# A nanobody CDR3 against a helix-turn-helix protein

A glutamate sits on a helix beside a patch of leucines, placing a negative charge at the edge of a hydrophobic surface. It marks the site on this target, a helix-turn-helix domain-containing protein from Actinomycetes.

Target sequence: MDVDALNRTIGDEIRAARARLNLSRKELAELSGLSAKTIQRLEGAERSADIVQMNALCEVFGETVADLLGRAVARVRKE

Starting nanobody: QVQLVESGGGSVQAGGSLRLSCAASGTTLSNYNIGWFRQAPGKEREGVAALYTLDGSTYYADSVKGRFTVSLDNAKNTVYLQMNSLKPEDTALYYCAAGSPHSRHILYPKLAEYWGQGTQVTVSA

Folding the sequences together gives this model.
């Protein structure tokens, strides 16, 4: 699997989920306990999200880590 | 069509009690986290109590802790807010809200999926 494509796709999924909820990066930071800069870097794929960060984000988004990752993997496989 | 309908509001003297009800139709409340909010005139809506249905845990804001109790009756598809030792500062329009069971942030209004219309509680000195 193309790991760089997966990381970019996960960043896109985070950004999309945040937008769906109409949250600013600052609001998502407050709710998730991550910094706004960390969220920006994850959304832009400048860094890979670890399991703890993924769980923190998904708890705000109202979905499981498995759901978010499943969508990302499915999108990369279609390439 | 999902509806949440609050009832049980009214006027009471300080020290009194009221029980609010939030009846749902078009969905099953045990599949959601449930929040109670209130909004006093000129103030922002604030979360006061939550029921996290996956583990049965609850949360209460400091201003109501020990006085308010949230509960769910699955058979009636209804959430209750028992309010005891009421104070004039509890006067507000009270709303119930439902959101994803996977998010513990039910008391952040943007994360609530469904809202009731509100029921007025007025506590006189």
């Amino acid at each position: 699997m193309d790991v760089d494509a997966l990381n970019r796709t996960i960043g896109d999924e985070i950004r999309a989920a945040r937008a769906r909820l109409n949250l600013s990066r600052k609001e998502l930071a407050e709710l998730s306990g991550l910094s706004a800069k960390t969220i920006q870097r994850l959304e832009g794929a400048e860094r890979s999200a670890d399991i703890v960060q993924m769980n923190a984000l998904c708890e705000v988004f109202g979905e499981t880590v498995a759901d978010l990752l499943g969508r990302a993997v499915a999108r990369v496989r279609k390439e | 069509q999902v509806q949440l309908v609050e009832s049980g509001g009214g006027s009471v003297q300080a020290g009194g009690s009221l029980r609010l009800s939030c009846a749902a139709s078009g969905t099953t409340l045990s599949n959601y986290n449930i929040g109670w909010f209130r909004q006093a005139p000129g103030k922002e809506r604030e979360g006061v109590a939550a029921l996290y249905t996956l583990d049965g845990s609850t949360y209460y804001a400091d201003s109501v802790k020990g006085r308010f109790t949230v509960s769910l009756d699955n058979a009636k598809n209804t959430v209750y807010l028992q309010m005891n030792s009421l104070k004039p500062e509890d006067t507000a329009l009270y709303y119930c809200a439902a959101g994803s069971p996977h998010s513990r942030h039910i008391l952040y209004p943007k994360l609530a999926e469904y809202w009731g219309q509100g029921t007025q509680v007025t506590v006189s000195a």

All structures and binding outcomes here are computational estimates, and none has been measured. Numbering runs sequentially along each chain and follows no antibody scheme.

The nanobody meets the target through its CDR3 loop. On one side, binder Tyr108 and Lys110 reach that glutamate, Glu27, and join His105 and Leu111 in covering target Leu21, Leu23, Leu31 and Val60. On the other, binder Ser100, His102 and Ser103 follow a helix end and loop, from target Glu59 to Thr64. Each variant is made from the best design so far, called the template, and compared with it.

## CDR3 along the helix end and leucine patch

Ser100Arg replaces a binder serine that rests against target Gly62 and hydrogen-bonds to its backbone. The prediction is that this may render the binder less potent at binding than the starting design. The variant has no reliable pose, so its contacts cannot be read, though arginine is plausibly too long for a spot so near the target backbone.

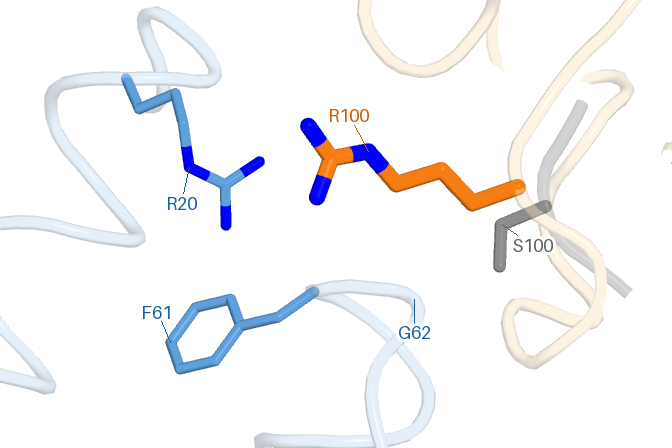
Ser100Arg, with the old side chain in gray, the new one in orange, and target Arg20, Phe61 and Gly62 in blue. Dashes in these pictures mark polar contacts in a single prediction; the discussion ignores those that don't recur across predictions.

Gly99Ala + Arg104Lys + Leu111Val changes a glycine with no stable target contact, an arginine that grazes target Glu59, and a leucine that rests on target Leu21. Together they render the binder more potent in predicted binding, and this variant becomes the template.

Lys104 lies against Glu59, and their backbones share a hydrogen bond. Val111 only brushes target Leu21 and Val60, while Ala99 still has no partner. Binder Tyr108 also gains contact with target Leu23, as does binder Lys110 with target Asn22. The loop may be settling closer, but this variant cannot say which mutation is responsible.

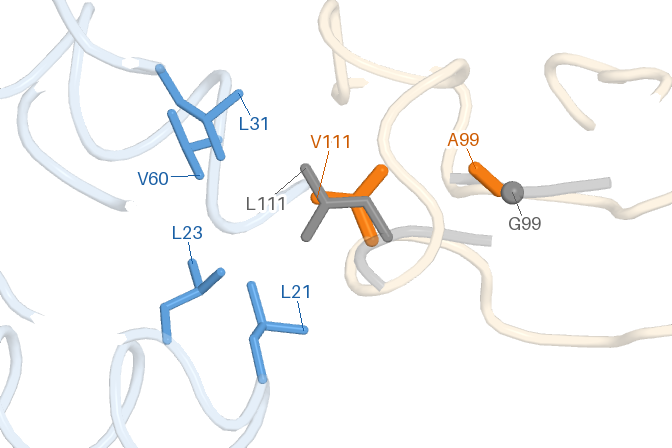
Leu111Val and Gly99Ala, shown with target Leu21, Leu23, Leu31 and Val60.

## The periphery in CDR3 and CDR2

Ala112Val enlarges a CDR3 residue that has no lasting contact with the target. With it introduced, predicted affinity rises, and the mutation is carried forward. Val112 makes no lasting contact either, so the contacts do not explain the gain. A branched side chain might help hold the loop in shape.

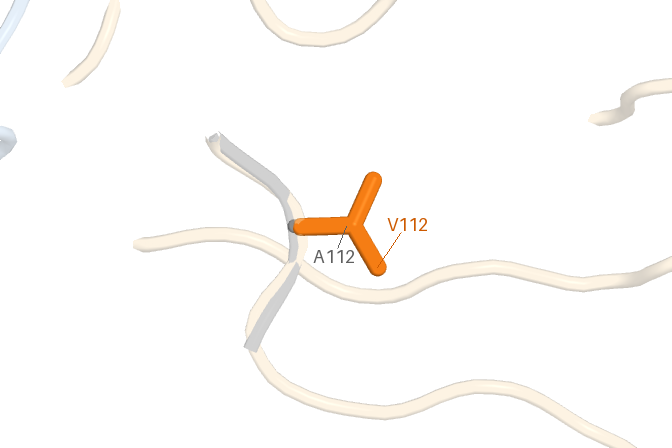
Ala112Val, with no target residue near enough to draw.

Asp55Ser removes a negative charge from CDR2, at a position that does not engage the target. For this variant, the prediction is looser binding, and the template keeps Asp55. The serine is just as detached, which leaves the loss without an explanation at the interface.

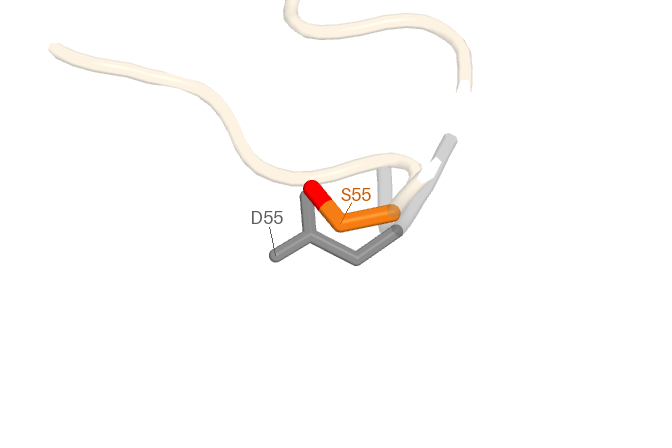
Asp55Ser, with the target out of drawing range.

Glu113Leu trades an acidic CDR3 residue with no stable target partner for a hydrophobic one. As modelled, it may leave the binder about as potent at binding as the template, and it is not kept. Leu113 finds no partner either, consistent with a position that matters little in this pose.

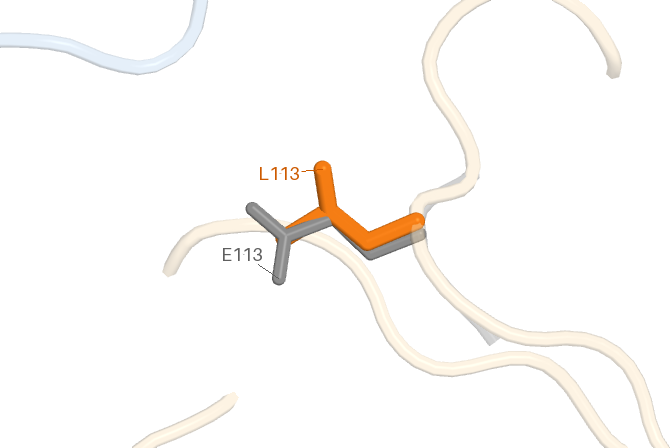
Glu113Leu, with no target residue close enough to appear.

## Facing target Gly62 and Glu59

Ser100Arg comes up again on the current template, where the serine still touches target Gly62 and bonds to its backbone. It renders the binder far less potent in predicted binding, so Ser100 stays. Arg100 remains against Gly62, but it loses the hydrogen bond and brings its positive charge near target Arg20. Repulsion and the missing bond probably both contribute, which would also fit the earlier result for this mutation.

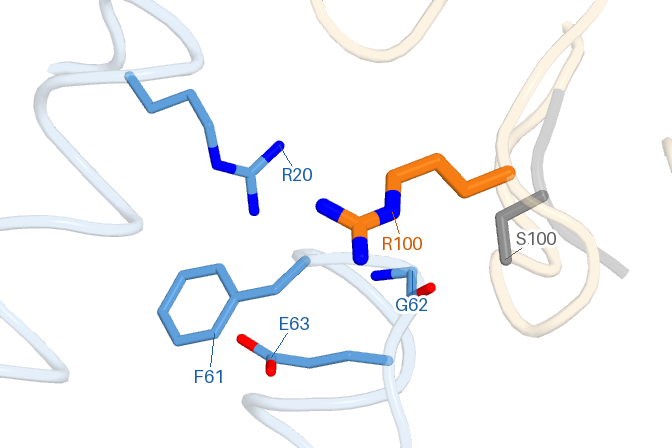
Ser100Arg beside target Arg20, Phe61, Gly62 and Glu63.

Lys104Arg restores the starting residue where the binder's lysine leans on target Glu59 and pairs with its backbone. With arginine back, computed affinity holds about steady, and the template retains lysine. Arg104 makes the same contacts, so either long, positive side chain seems to serve. This suggests that Arg104Lys was not the main source of the earlier combined gain.

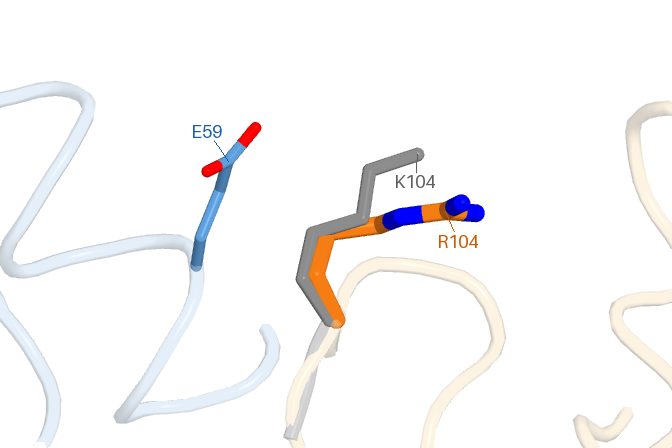
Lys104Arg next to target Glu59.

Lys104Asn puts a short, neutral amide in place of that same lysine against target Glu59. Here the binder is predicted to hold the target far more loosely, and the mutation is dropped.

Asn104 keeps the backbone pairing and even adds a hydrogen bond to Glu59. Elsewhere, binder Lys110 gains packing against target Glu27, while binder Tyr108 loses target Leu23. Since lysine and arginine both do well, the likely cost is the loss of positive charge near an acidic residue, perhaps with a shift of the loop. An added hydrogen bond does not guarantee a better design.

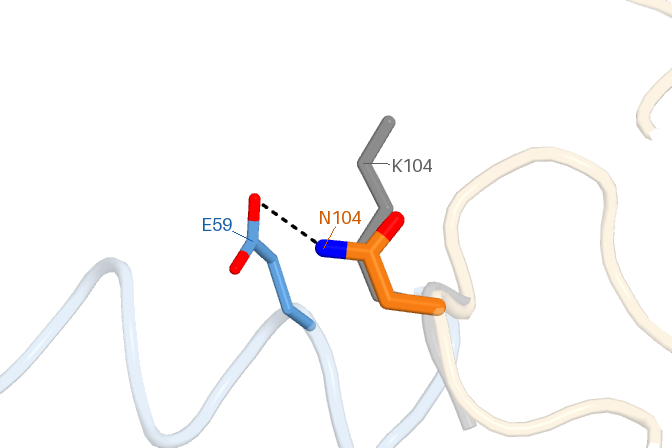
Lys104Asn next to target Glu59.

## The Glu27 face and neighbouring CDR3 positions

Lys104Tyr + Tyr108Phe + Val111Ile alters the lysine on target Glu59, the valine near target Leu21 and Val60, and a tyrosine that covers target Leu23 and Leu31 while hydrogen-bonding to Glu27. By prediction, the set may render the binder far less potent at binding, and the template stands. No dependable pose emerges. The lost charge, the lost hydroxyl and the extra bulk at 111 could each play a part.

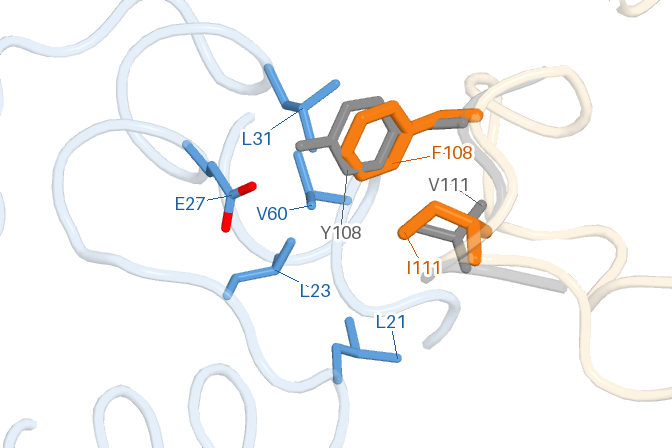
Tyr108Phe and Val111Ile among target Leu21, Leu23, Glu27, Leu31 and Val60.

Ser100Gly + Ser103Thr + Tyr108Asn changes the serines that bond to the backbones of target Gly62 and Glu59, respectively, along with the tyrosine spanning the leucines and Glu27. The combination renders the binder much less potent in modelled binding and is set aside.

Thr103 keeps its hydrogen bond, but Gly100 only skims target Phe61 and Gly62, and Asn108 hardly reaches Leu31. Binder Lys110 also loses its bond to target Asn22. A new backbone hydrogen bond from binder His102 to Gly62 and a salt bridge from binder Glu113 to target Arg20 apparently fail to compensate. The damage cannot be assigned to any single mutation.

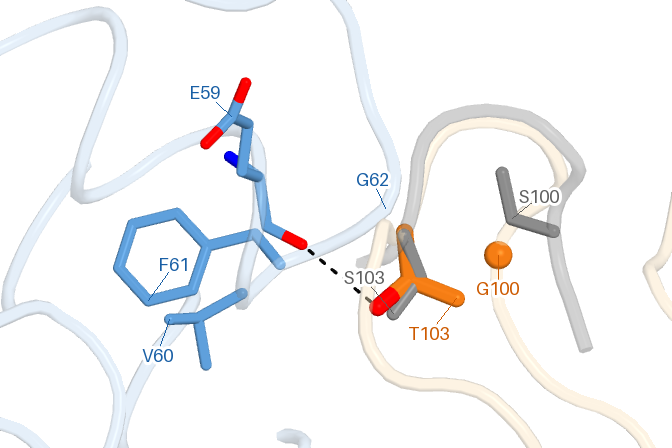
Ser103Thr and Ser100Gly along target Glu59, Val60, Phe61 and Gly62.

Tyr108Arg changes only the tyrosine, exchanging its ring on target Leu23 and Leu31 and its bond to Glu27 for a flexible, positive side chain. With it introduced, predicted affinity falls steeply, and Tyr108 stays. The complex is too uncertain to show new contacts. Arginine could in principle pair with Glu27, but charge seems a poor substitute for an aromatic ring over the leucines.

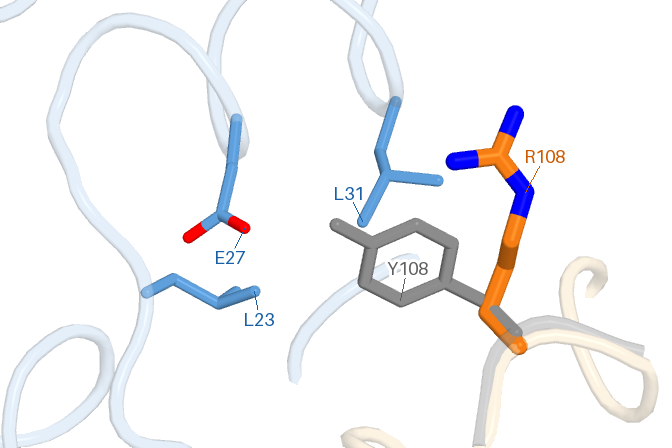
Tyr108Arg facing target Leu23, Glu27 and Leu31.

Ser103Glu + Lys110Met + Val111Arg replaces the serine bonded to target Glu59, the valine beside target Leu21 and Val60, and the lysine that forms a salt bridge with target Glu27. That lysine also lies along target Asn22 and Leu23 and bonds to the Asn22 backbone. For this set, far looser binding is predicted, and none of it is kept.

The binder cannot be placed with confidence. Each mutation has a plausible cost: Glu103 brings an acid near Glu59, Met110 cannot form a salt bridge, and Arg111 puts charge on a hydrophobic patch.

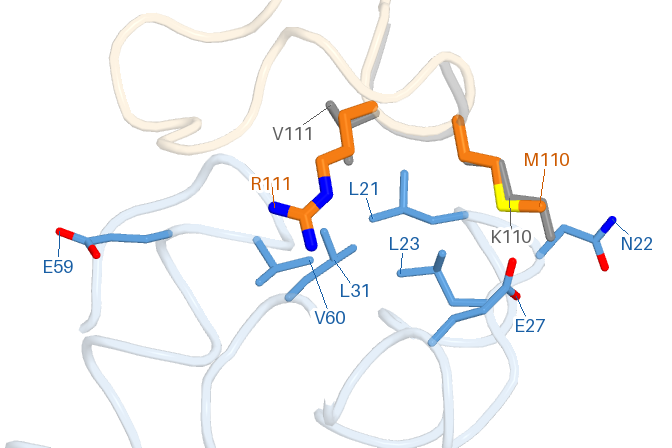
Lys110Met and Val111Arg laid onto the template's pose, with target residues including Leu21, Asn22, Glu27 and Val60.

## Binder positions 103 and 110, on either side of the site

Ser103Ala removes the binder hydroxyl at a position that hydrogen-bonds to the backbone of target Glu59. The calculation suggests that this may render the binder more potent at binding, and the variant becomes the template. Ala103 lacks the bond and only lightly touches target Glu59 and Gly62, so the contacts alone do not account for the gain. Perhaps the serine's bond did not repay the cost of stripping water from its hydroxyl, or a smaller residue simply fits more easily.

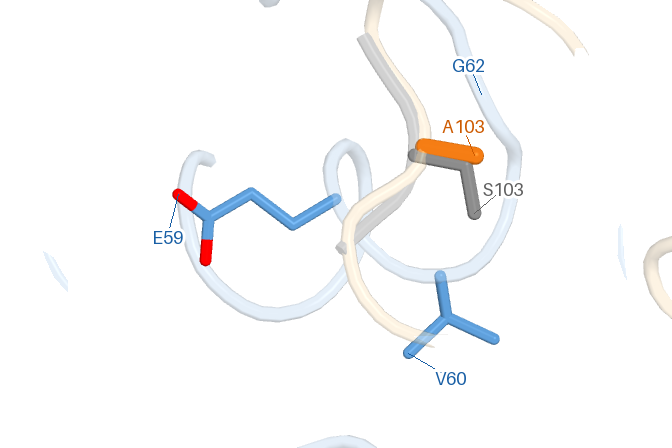
Ser103Ala beside target Glu59, Val60 and Gly62.

Lys110Thr shortens and neutralizes the binder lysine, which in this template lies against target Asn22, Leu23 and Glu27 with its backbone bond and salt bridge intact. The mutation renders the binder far less potent in computed binding and is discarded. There is no trustworthy pose to inspect, but threonine presumably has neither the reach nor the charge to engage Glu27 as lysine does.

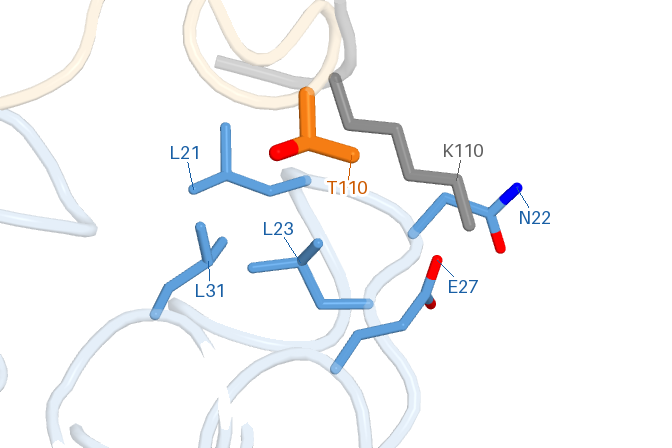
Lys110Thr overlaid on the template's pose, near target Asn22, Leu23 and Glu27.

Lys110Trp puts a large aromatic side chain at the same link to target Asn22, Leu23 and Glu27. With tryptophan in place, expected affinity drops sharply, and the template keeps Lys110. The pose is again unresolved. Taken with threonine, this suggests that size alone is not enough, and that the site suits a slender chain passing over Leu23 with a positive tip for Glu27.

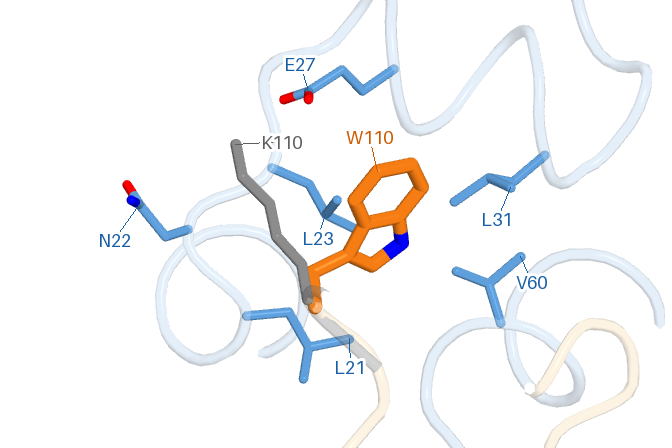
Lys110Trp overlaid on the template's pose, near target Asn22, Leu23, Glu27 and Leu31.

Ala103Tyr introduces a bulky ring where the binder's alanine just grazes target Glu59 and Gly62. In this case the binder is predicted to bind much more loosely, so Ala103 remains. No convincing pose is found. Position 103 sits close to the target backbone at the helix end, and there is probably no room for tyrosine.

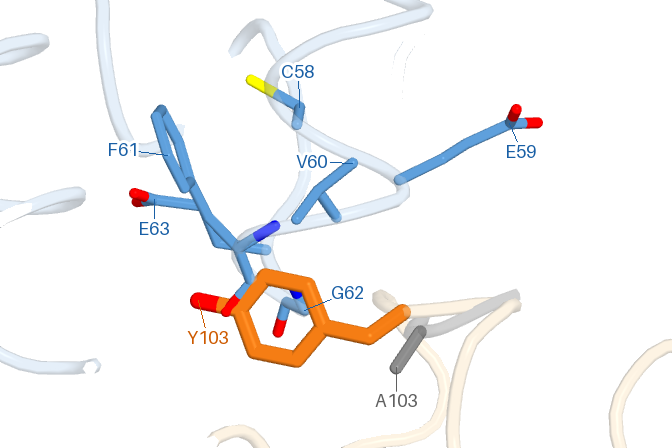
Ala103Tyr placed on the template's pose, with the target stretch from Cys58 to Glu63.

## The leucine patch and the Gly62 loop

Val111Leu returns the starting leucine to a binder position where valine makes only glancing contact with target Leu21 and Val60. As computed, it may render the binder less potent at binding, and Val111 is retained. Leu111 regains its packing against Leu21, so more contact here does not mean a better design. This reversal supports a share for valine in the earlier combined gain, possibly because the shorter side chain lets its neighbours seat better.

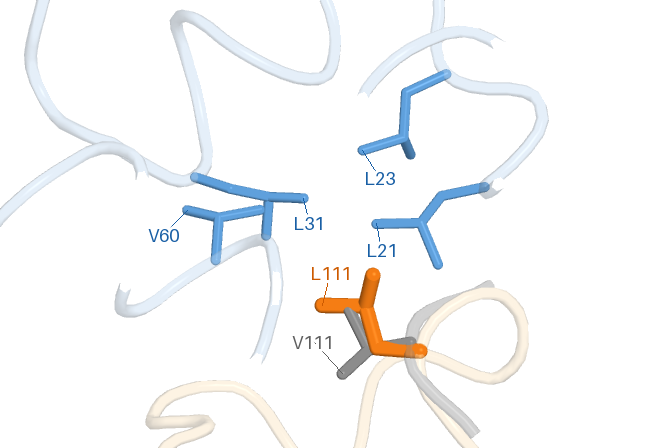
Val111Leu with target Leu21, Leu23, Leu31 and Val60.

His102Ala + Lys104Tyr + Lys110Phe trims the histidine lying across target Gly62, Glu63 and Thr64, and replaces the lysines facing target Glu59 and Glu27 with rings. These mutations render the binder far less potent in predicted binding, and the template is unchanged. The modelled pose is too doubtful to read. Losing Lys110 might be enough, judging by its single mutations, so the importance of His102 remains open.

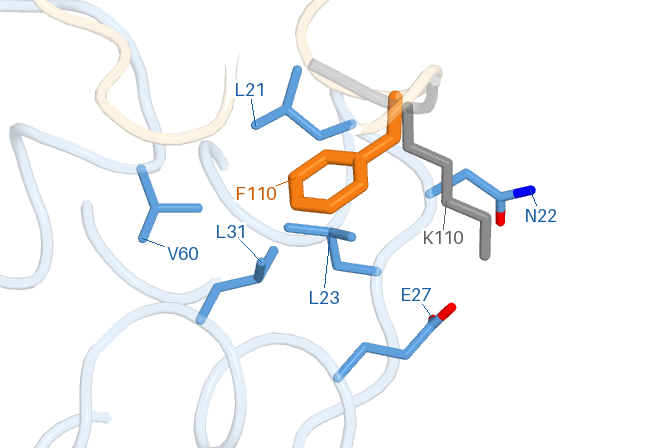
Lys110Phe set on the template's pose, near target Asn22, Leu23 and Glu27.

Tyr108His substitutes a smaller, more polar ring for the binder tyrosine on target Leu23, Leu31 and Glu27. With histidine introduced, predicted affinity falls, and tyrosine is kept. His108 still rests on Leu31 but loses both Leu23 and the hydrogen bond to Glu27. The setback is milder than with arginine, suggesting that a ring does part of the job and that tyrosine's length and hydroxyl complete it.

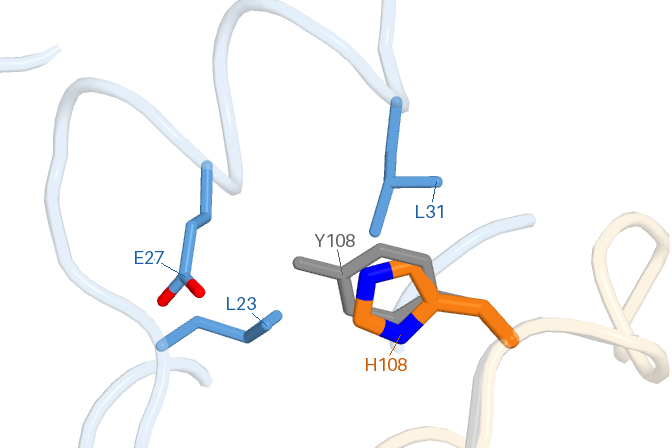
Tyr108His facing target Leu23, Glu27 and Leu31.

## The whole interface

The best design overall carries Gly99Ala + Ser103Ala + Arg104Lys + Leu111Val + Ala112Val. It is predicted to bind far better than the starting nanobody, with moderate confidence in the modelled interface.

Final sequence: QVQLVESGGGSVQAGGSLRLSCAASGTTLSNYNIGWFRQAPGKEREGVAALYTLDGSTYYADSVKGRFTVSLDNAKNTVYLQMNSLKPEDTALYYCAAASPHAKHILYPKVVEYWGQGTQVTVSA

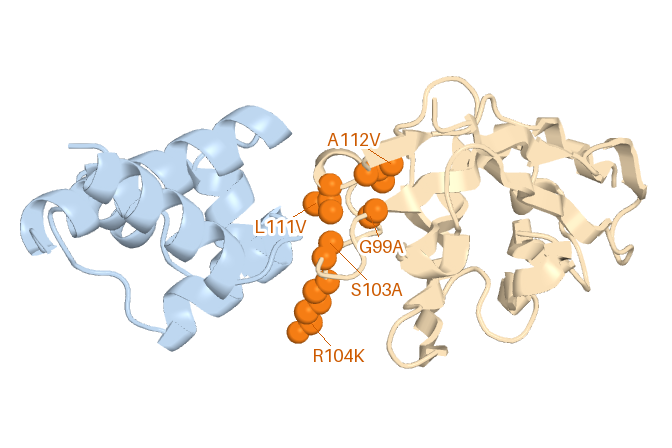
The final complex, with the target in pale blue, the binder in pale orange and the side chains that differ from the start as orange spheres.

The predictions favor a CDR3 that meets the target's leucines and Glu27 with side chains able to serve both. Binder Tyr108 offers a ring and a hydroxyl, and Lys110 a hydrocarbon stem and a positive tip. Toward target Glu59 and Gly62, they favor serine at binder position 100 and lysine or arginine at 104. Binder His102 and His105 complete the interface, though neither is tested alone.

Around these contacts, the predictions prefer alanine at binder position 103 and valine at 111. They also favor Val112 and Asp55, for reasons the contacts do not reveal. The changes to avoid are arginine at 100 near target Arg20, bulk at 103, loss of positive charge at 104 or 110, and giving up the tyrosine at 108.